Fitting a nanobody to a YopX domain protein

How can a binder grip a surface where aromatic rings lie among charged side chains? Rings favor close nonpolar company, while charges need partners to make up for the water they lose. This site on a YopX domain-containing protein from Paenibacillaceae poses both problems at once.

Target: MRKIILKAVDEFDKKLYSVSAIDFKKNKISVQFKGNLENVYEFEDICIIQSTEMIDNNGNEVYESDLLSDGVKTFCINYNKSKGLYCGTEVNSVEEESLEVLLRRRFIVVGNFYTEKAR

Starting nanobody: EVQLQASGGGLVQAGGSLRLSCAASGRTSSIYAMAWFRQAPGKEREFVTAIKRKSGRTSYTDSVKGRFTISRDNAKNTVYLEMNSLKPEDTAVYYCATSTPRPPFNPGYEGSYDYWGQGTQVTVSS

This is the structural model for those sequences.
Amino acid sequence: MRKIILKAVDEFDKKLYSVSAIDFKKNKISVQFKGNLENVYEFEDICIIQSTEMIDNNGNEVYESDLLSDGVKTFCINYNKSKGLYCGTEVNSVEEESLEVLLRRRFIVVGNFYTEKAR
Amino acid sequence: EVQLQASGGGLVQAGGSLRLSCAASGRTSSIYAMAWFRQAPGKEREFVTAIKRKSGRTSYTDSVKGRFTISRDNAKNTVYLEMNSLKPEDTAVYYCATSTPRPPFNPGYEGSYDYWGQGTQVTVSS
């Protein structure tokens, strides 16, 4: 059985939250906010990002939209439907490479697109 | 498919105020967020502020927090930027931009926005 490992991000506060519940009937997502406190979001106000279930060489779990770098190039992780696997697209480029290859080449998580500060 | 018309720029003394507006037309029902960016002479265009169309959530770059306020009028498909306590460093061409709902979205990134206005000049004299 495939594991469901999710985080959520509010694009405007740029923080990642652990997801504690999803209510599809009411269209609400509950996240862990501070210690044991929870916040509840409407579906349209927060984005769910899924774990790829892959780990970089530093032991970081890789999530959708994570930024992976080898110090020279940086790739943003997405699911490529046509290939049926997670890939990275190089920032400011059209170059694409599979997540598995990026991890074999020792790319590590350096951030997430949703939480990056404006440059 | 969406056209943006920015207006309200001008010349103002330091410490003064200006109000910019950006009216959207065309397929405005597709708008997810609207933003202001600015570009000073010889510098890269930088994020100023954004507002989410439906919820009204806002984000500001640190250098304008407390001085600038973005607001929206969804009935007119218009956003406003109230700029107070203006400094010479705020001198730039101010551009409005809009995004459609296509993840991933980061309000601080130019690449998250699909349509751009022509810009309006703001000049702050000392």

Every effect on binding described here is predicted by computation, as is every structure; none is measured. Residues are numbered sequentially along each chain, without an antibody scheme. Replacements are always in the nanobody, and each step is compared with the baseline, the best design so far.

In CDR1, Tyr32 hydrogen-bonds to target Glu11, and in CDR3, Pro107 rests on target Glu11 and Phe12. What does Y32F/P107R do?

Prediction: The pair is expected to reduce affinity sharply, and no reliable complex emerges. Losing the hydroxyl or the rigid proline could be responsible.

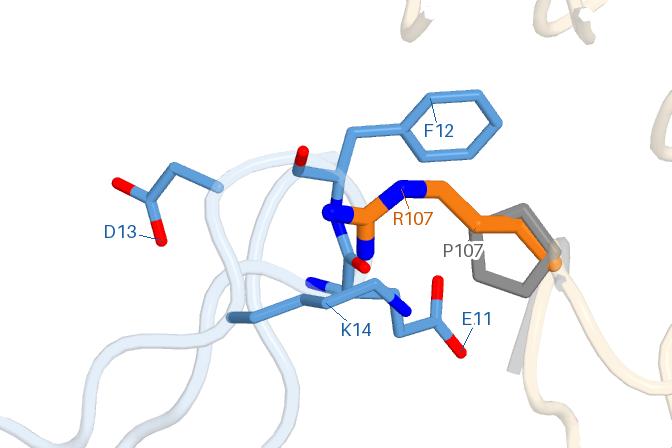
P107R on the baseline pose near target Glu11 and Phe12, with the old side chain gray, the new one orange and target residues blue. The close-ups each come from a single predicted structure, whose polar contacts are dashed; the description keeps to bonds found in a majority of the models.

Arg57 in CDR2 forms a salt bridge with target Asp10 and lies against target Phe12, while Phe105 in CDR3 contacts target Glu11 and Phe12. How does R57V/F105L fare?

Prediction: A large reduction in affinity is expected, with the binding position uncertain. The shorter side chains give up a charge and a ring, either of which may matter.

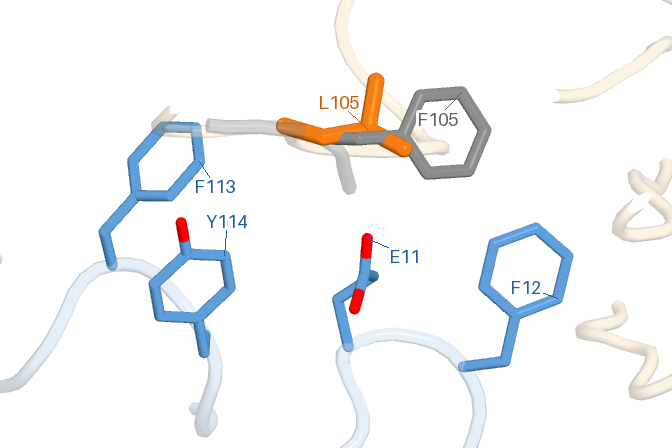
F105L beside target Glu11, Phe12, Phe113 and Tyr114.

A50Y/S55H/R57K/F105W revisits both positions and adds Ala50, which touches target Phe12, and Ser55, which grazes target Asp45. Does keeping a positive charge and a ring help?

Prediction: Affinity is expected to fall steeply, without a dependable fit. Lysine may not reproduce arginine's flat, branched tip, or the larger rings may crowd the interface.

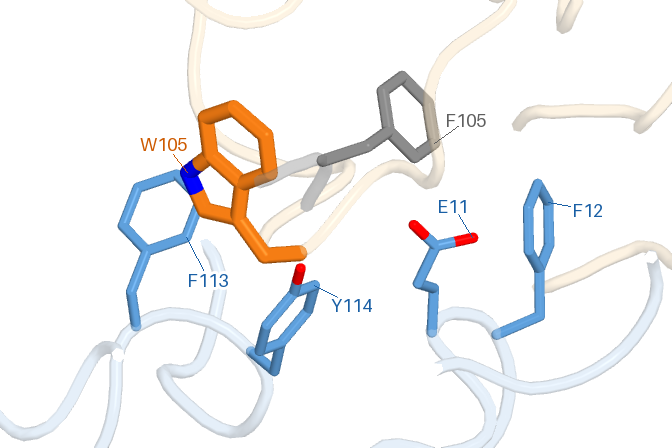
F105W on the baseline pose near target Glu11 and Phe12.

In CDR3, Pro104 sits against target Phe113 and Tyr114. Asn106 hydrogen-bonds to target Lys14 and the backbone of target Phe113 and Glu116. What follows from P104A/N106R?

Prediction: This step is expected to reduce affinity, and the docking is unresolved. Arginine probably cannot copy the compact amide's bonds, and alanine offers less surface than proline.

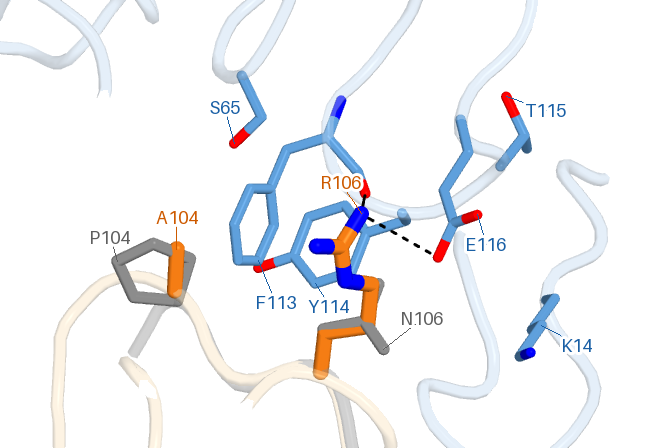
P104A/N106R near target Lys14, Phe113, Tyr114 and Glu116.

Lys52 in CDR2 touches target Phe12, bonds to the backbone of target Glu44 and pairs with target Asp45. Gly108 in CDR3 skims target Lys14 and Ala118. What if both change, along with the Glu11 contacts Tyr32 and Pro107, in Y32K/K52R/P107L/G108Y?

Prediction: Much lower affinity is expected. With no trustworthy complex to inspect, the cause stays open.

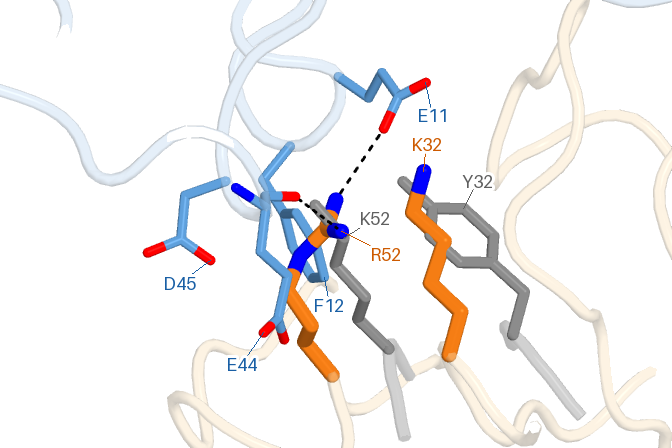
Y32K/K52R near target Glu11, Phe12, Glu44 and Asp45.

Ser59, like Arg57, lies against target Phe12. Can the neutral amides of R57Q/S59N serve here?

Prediction: They are expected to reduce affinity greatly, leaving the placement in doubt. Glutamine can hydrogen-bond but cannot offset the charge of target Asp10, a plausible cost.

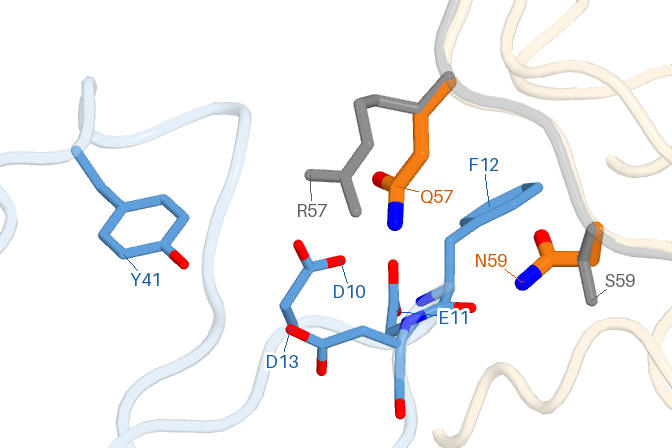
R57Q/S59N on the baseline pose near target Asp10, Phe12 and Asp13.

Ala33 brushes target Phe12, and Ala50 sits against it. What comes of lengthening both with A33M/A50E?

Prediction: Expected affinity drops heavily, and no clear binding mode appears. There may be too little room, particularly for a charge beside the ring.

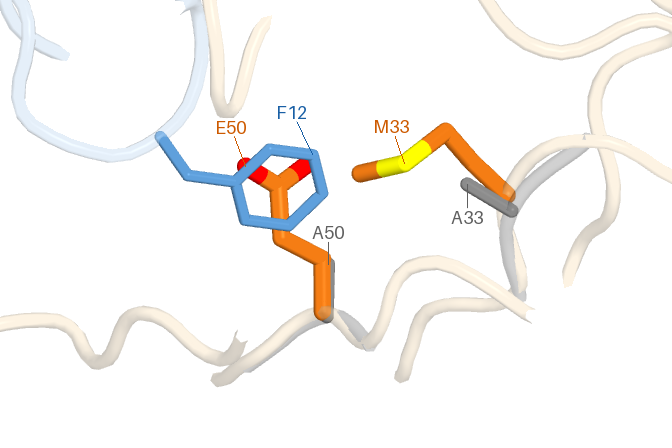
A33M/A50E on the baseline pose around target Phe12.

Tyr109 in CDR3 leans on target Phe113 and Glu116. Y32V/A50I/R57Y/Y109V changes it together with positions facing target Asp10, Glu11 and Phe12. Does a less polar surface suit the site?

Prediction: This combination is expected to reduce affinity severely and yields no reliable fit. Leaving the target's acids without partners is one possible reason.

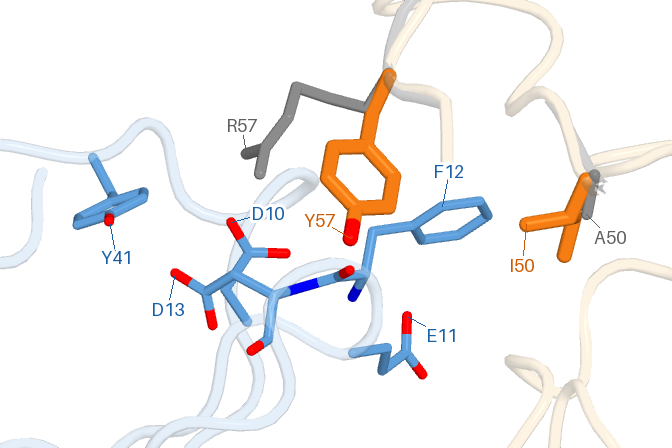
A50I/R57Y on the baseline pose near target Asp10, Glu11 and Phe12.

Pro103 only skims target Tyr114, as Gly108 does target Lys14 and Ala118. What happens when P103W/G108W puts large rings at both?

Prediction: A reduction in affinity is expected, with the arrangement uncertain. Tryptophan may be too bulky, or may disturb the shape of CDR3.

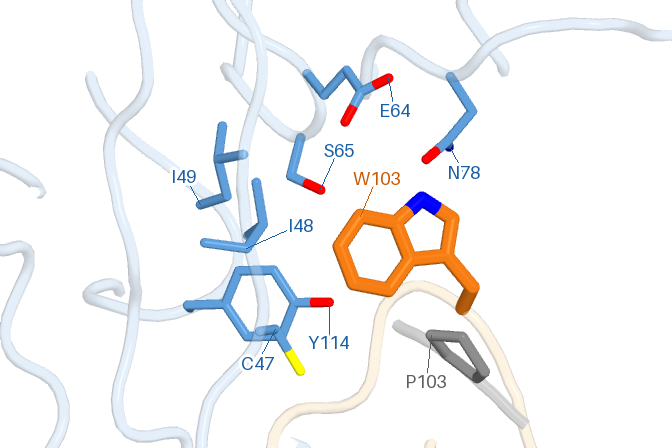
P103W near target Ser65, Asn78 and Tyr114.

Ile51 in CDR2 makes glancing contact with target Phe12. How does I51V/G108D, which also puts an acid near target Lys14, compare?

Prediction: It is expected to enhance affinity and becomes the baseline. Asp108 forms a salt bridge with target Lys14, bonds to the backbone of target Ala118 and touches target Lys117. Val51 stays marginal, and Ala50 loses its contact with target Phe12. The new charge pair is the likeliest reason, though it is not tested alone.

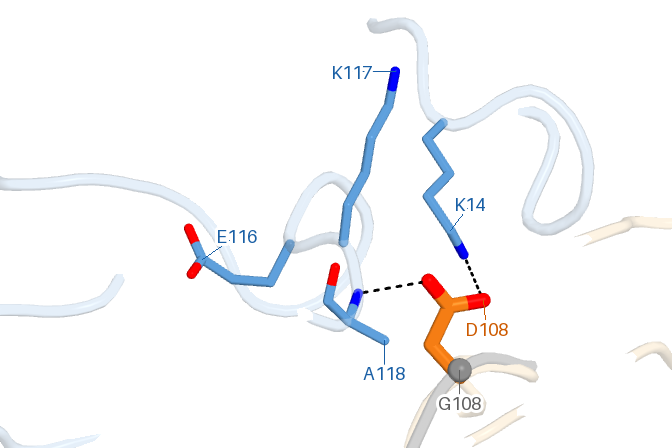
G108D with target Lys14, Lys117 and Ala118.

Lys54 in CDR2, initially paired with target Glu44, now only grazes it, and Glu110 in CDR3 has no steady partner. What is the effect of K54S/E110P?

Prediction: Enhanced affinity is expected, so both replacements carry forward. Ser54 brushes target Glu44 and Asp45, and Pro110 makes no lasting contact. The contacts do not explain the gain, although proline might steady the loop.

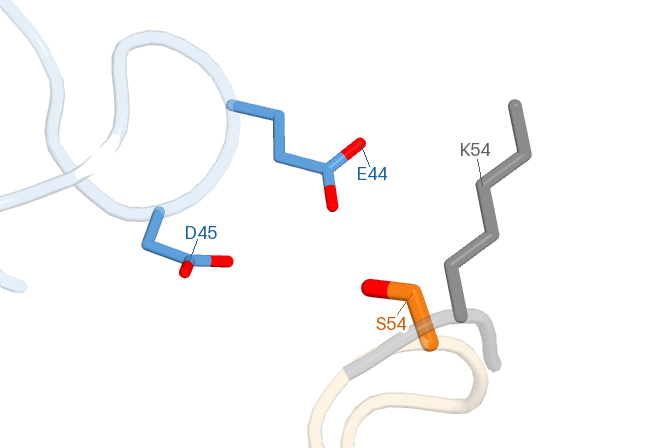
K54S beside target Glu44 and Asp45.

Y32W/A33I/P104L/Y109M alters residues facing target Glu11, Phe12, Tyr114 and Glu116, respectively. How do these largely nonpolar side chains fare?

Prediction: They are expected to reduce affinity. Trp32 trades its hydrogen bond with target Glu11 for one to the backbone of target Glu44, Ile33 meets target Phe12, and Leu104 extends to target Ser65, Cys76 and Asn78. Lys52 gains a salt bridge with target Glu11. However, Met109 disengages, Phe105 leaves target Glu11 and Phe12, and Asn106 loses its bond to the backbone of target Phe113. The new contacts apparently cannot repay these losses.

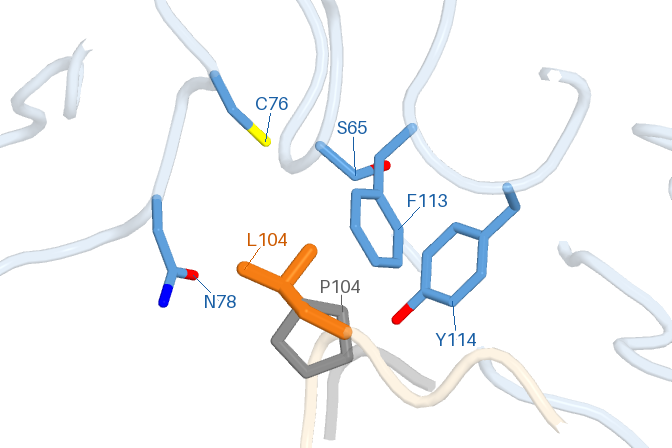
P104L among target Ser65, Cys76, Asn78, Phe113 and Tyr114.

Tyr32, Arg57 and Pro107 line the target's Asp10 to Phe12 stretch, while Pro104 meets target Phe113 and Tyr114. What does Y32R/R57W/P104W/P107Y bring?

Prediction: Affinity is expected to be far lower, with no credible docking. Crowding, altered loop shape or the lost salt bridge could each contribute.

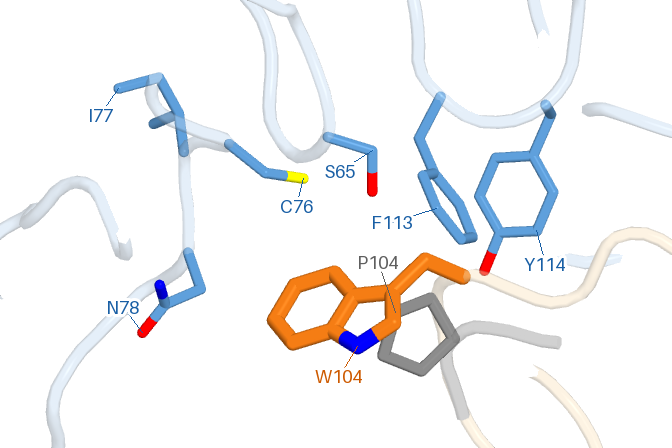
P104W near target Ser65, Phe113 and Tyr114.

Pro104 and Tyr109 both rest on target Phe113. What if P104G/Y109V makes them smaller?

Prediction: Expected affinity falls a long way, and the complex is poorly defined. Both replacements remove contact surface, and glycine may loosen the loop.

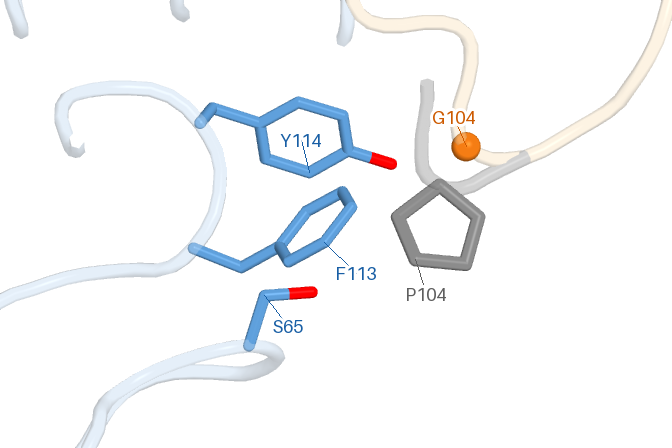
P104G near target Ser65, Phe113 and Tyr114.

Arg57 still pairs with target Asp10, and neighboring Thr58 skims target Phe12. How does R57E/T58L perform?

Prediction: The pair is expected to reduce affinity strongly, with no settled position. Glutamate would face target Asp10 and Asp13, so repulsion is plausible.

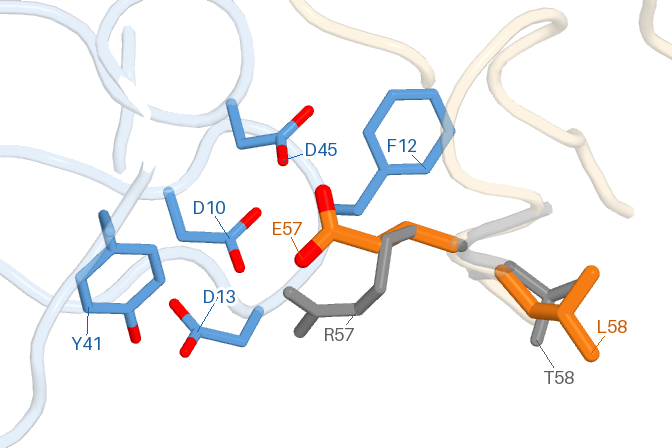
R57E/T58L on the baseline pose near target Asp10, Phe12 and Asp13.

In CDR3, Pro103 grazes target Tyr114, Tyr109 contacts target Phe113 and Glu116, Gly111 has no steady partner, and Ser112 brushes target Phe113. What results from P103D/Y109F/G111S/S112Q?

Prediction: This step is expected to enhance affinity and sets a new baseline. Asp103 hydrogen-bonds to target Tyr114, Phe109 shifts to lie along target Glu116, Lys117 and Ala118, and Gln112 settles against target Phe113. Ser111 stays unengaged, while Ser59 regains contact with target Phe12. The gain may come from adding contacts while keeping a ring at 109, but no replacement is isolated.

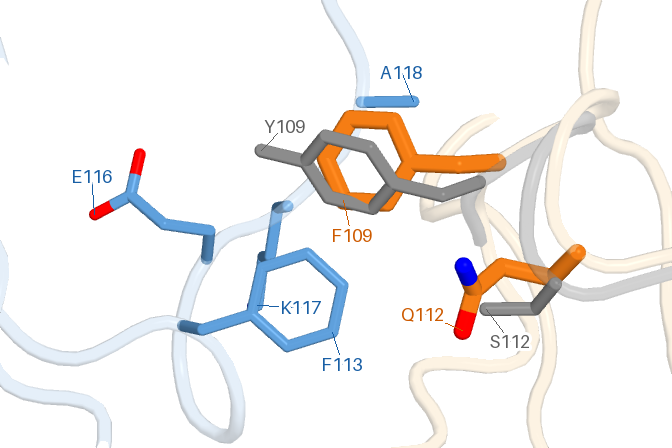
Y109F/S112Q with target Phe113, Glu116, Lys117 and Ala118.

Val51 grazes target Phe12 and Ser59 rests on it. Arg57 now pairs with target Asp10 and Asp13, and Asp108 with target Lys14. What does V51L/R57Y/S59E/D108G do?

Prediction: A large reduction in affinity is expected, without a reliable complex. Removing salt bridges from both CDR2 and CDR3 is a likely cause.

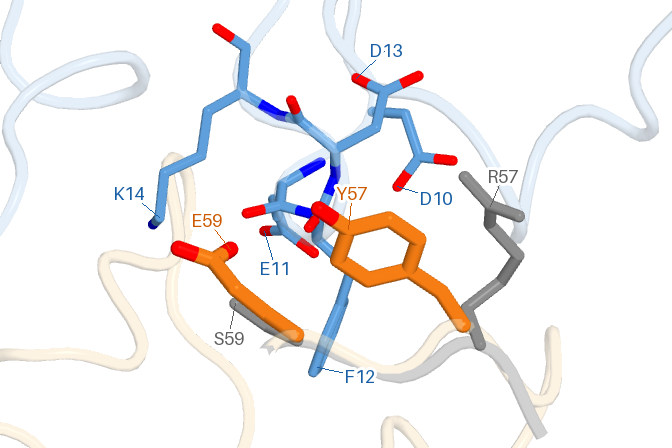
R57Y/S59E on the baseline pose near target Asp10, Phe12 and Asp13.

The best design overall carries I51V/K54S/P103D/D108-containing CDR3 changes from the accepted steps, in full I51V/K54S/P103D/G108D/Y109F/E110P/G111S/S112Q. Its interface is modelled with confidence, and it is expected to enhance affinity greatly over the start.

Final nanobody: EVQLQASGGGLVQAGGSLRLSCAASGRTSSIYAMAWFRQAPGKEREFVTAVKRSSGRTSYTDSVKGRFTISRDNAKNTVYLEMNSLKPEDTAVYYCATSTPRDPFNPDFPSQYDYWGQGTQVTVSS

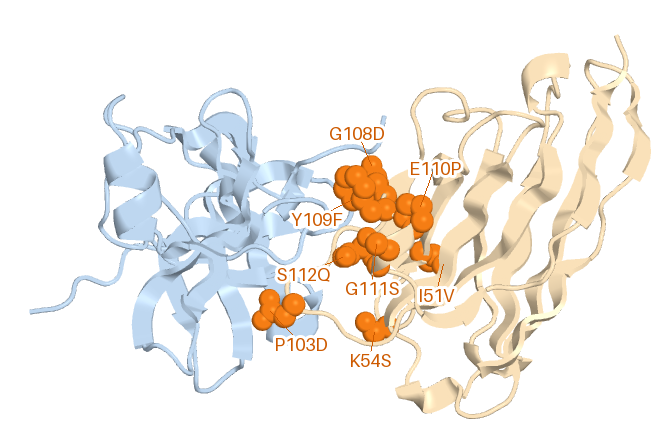
The final complex, with the target pale blue, the nanobody pale orange and side chains that differ from the start as orange spheres.

The predictions favor surrounding target Phe12 with the nanobody's Lys52, Arg57, Ser59, Phe105 and Pro107, while keeping position 50 small. They favor matched polar partners alongside: Arg57 for target Asp10 and Asp13, Tyr32 for target Glu11, and Asp108 for target Lys14. Along the target's Phe113 to Ala118 stretch, they favor a small acid at nanobody position 103, proline at 104, asparagine at 106 to bond with the backbone, an aromatic ring at 109 and glutamine at 112.

They argue against replacing Arg57, even with lysine, exchanging the prolines at 104 and 107, removing the ring at 109, or placing large aromatics at 103 and 108. Because every step combines replacements, each preference for a single position remains an inference.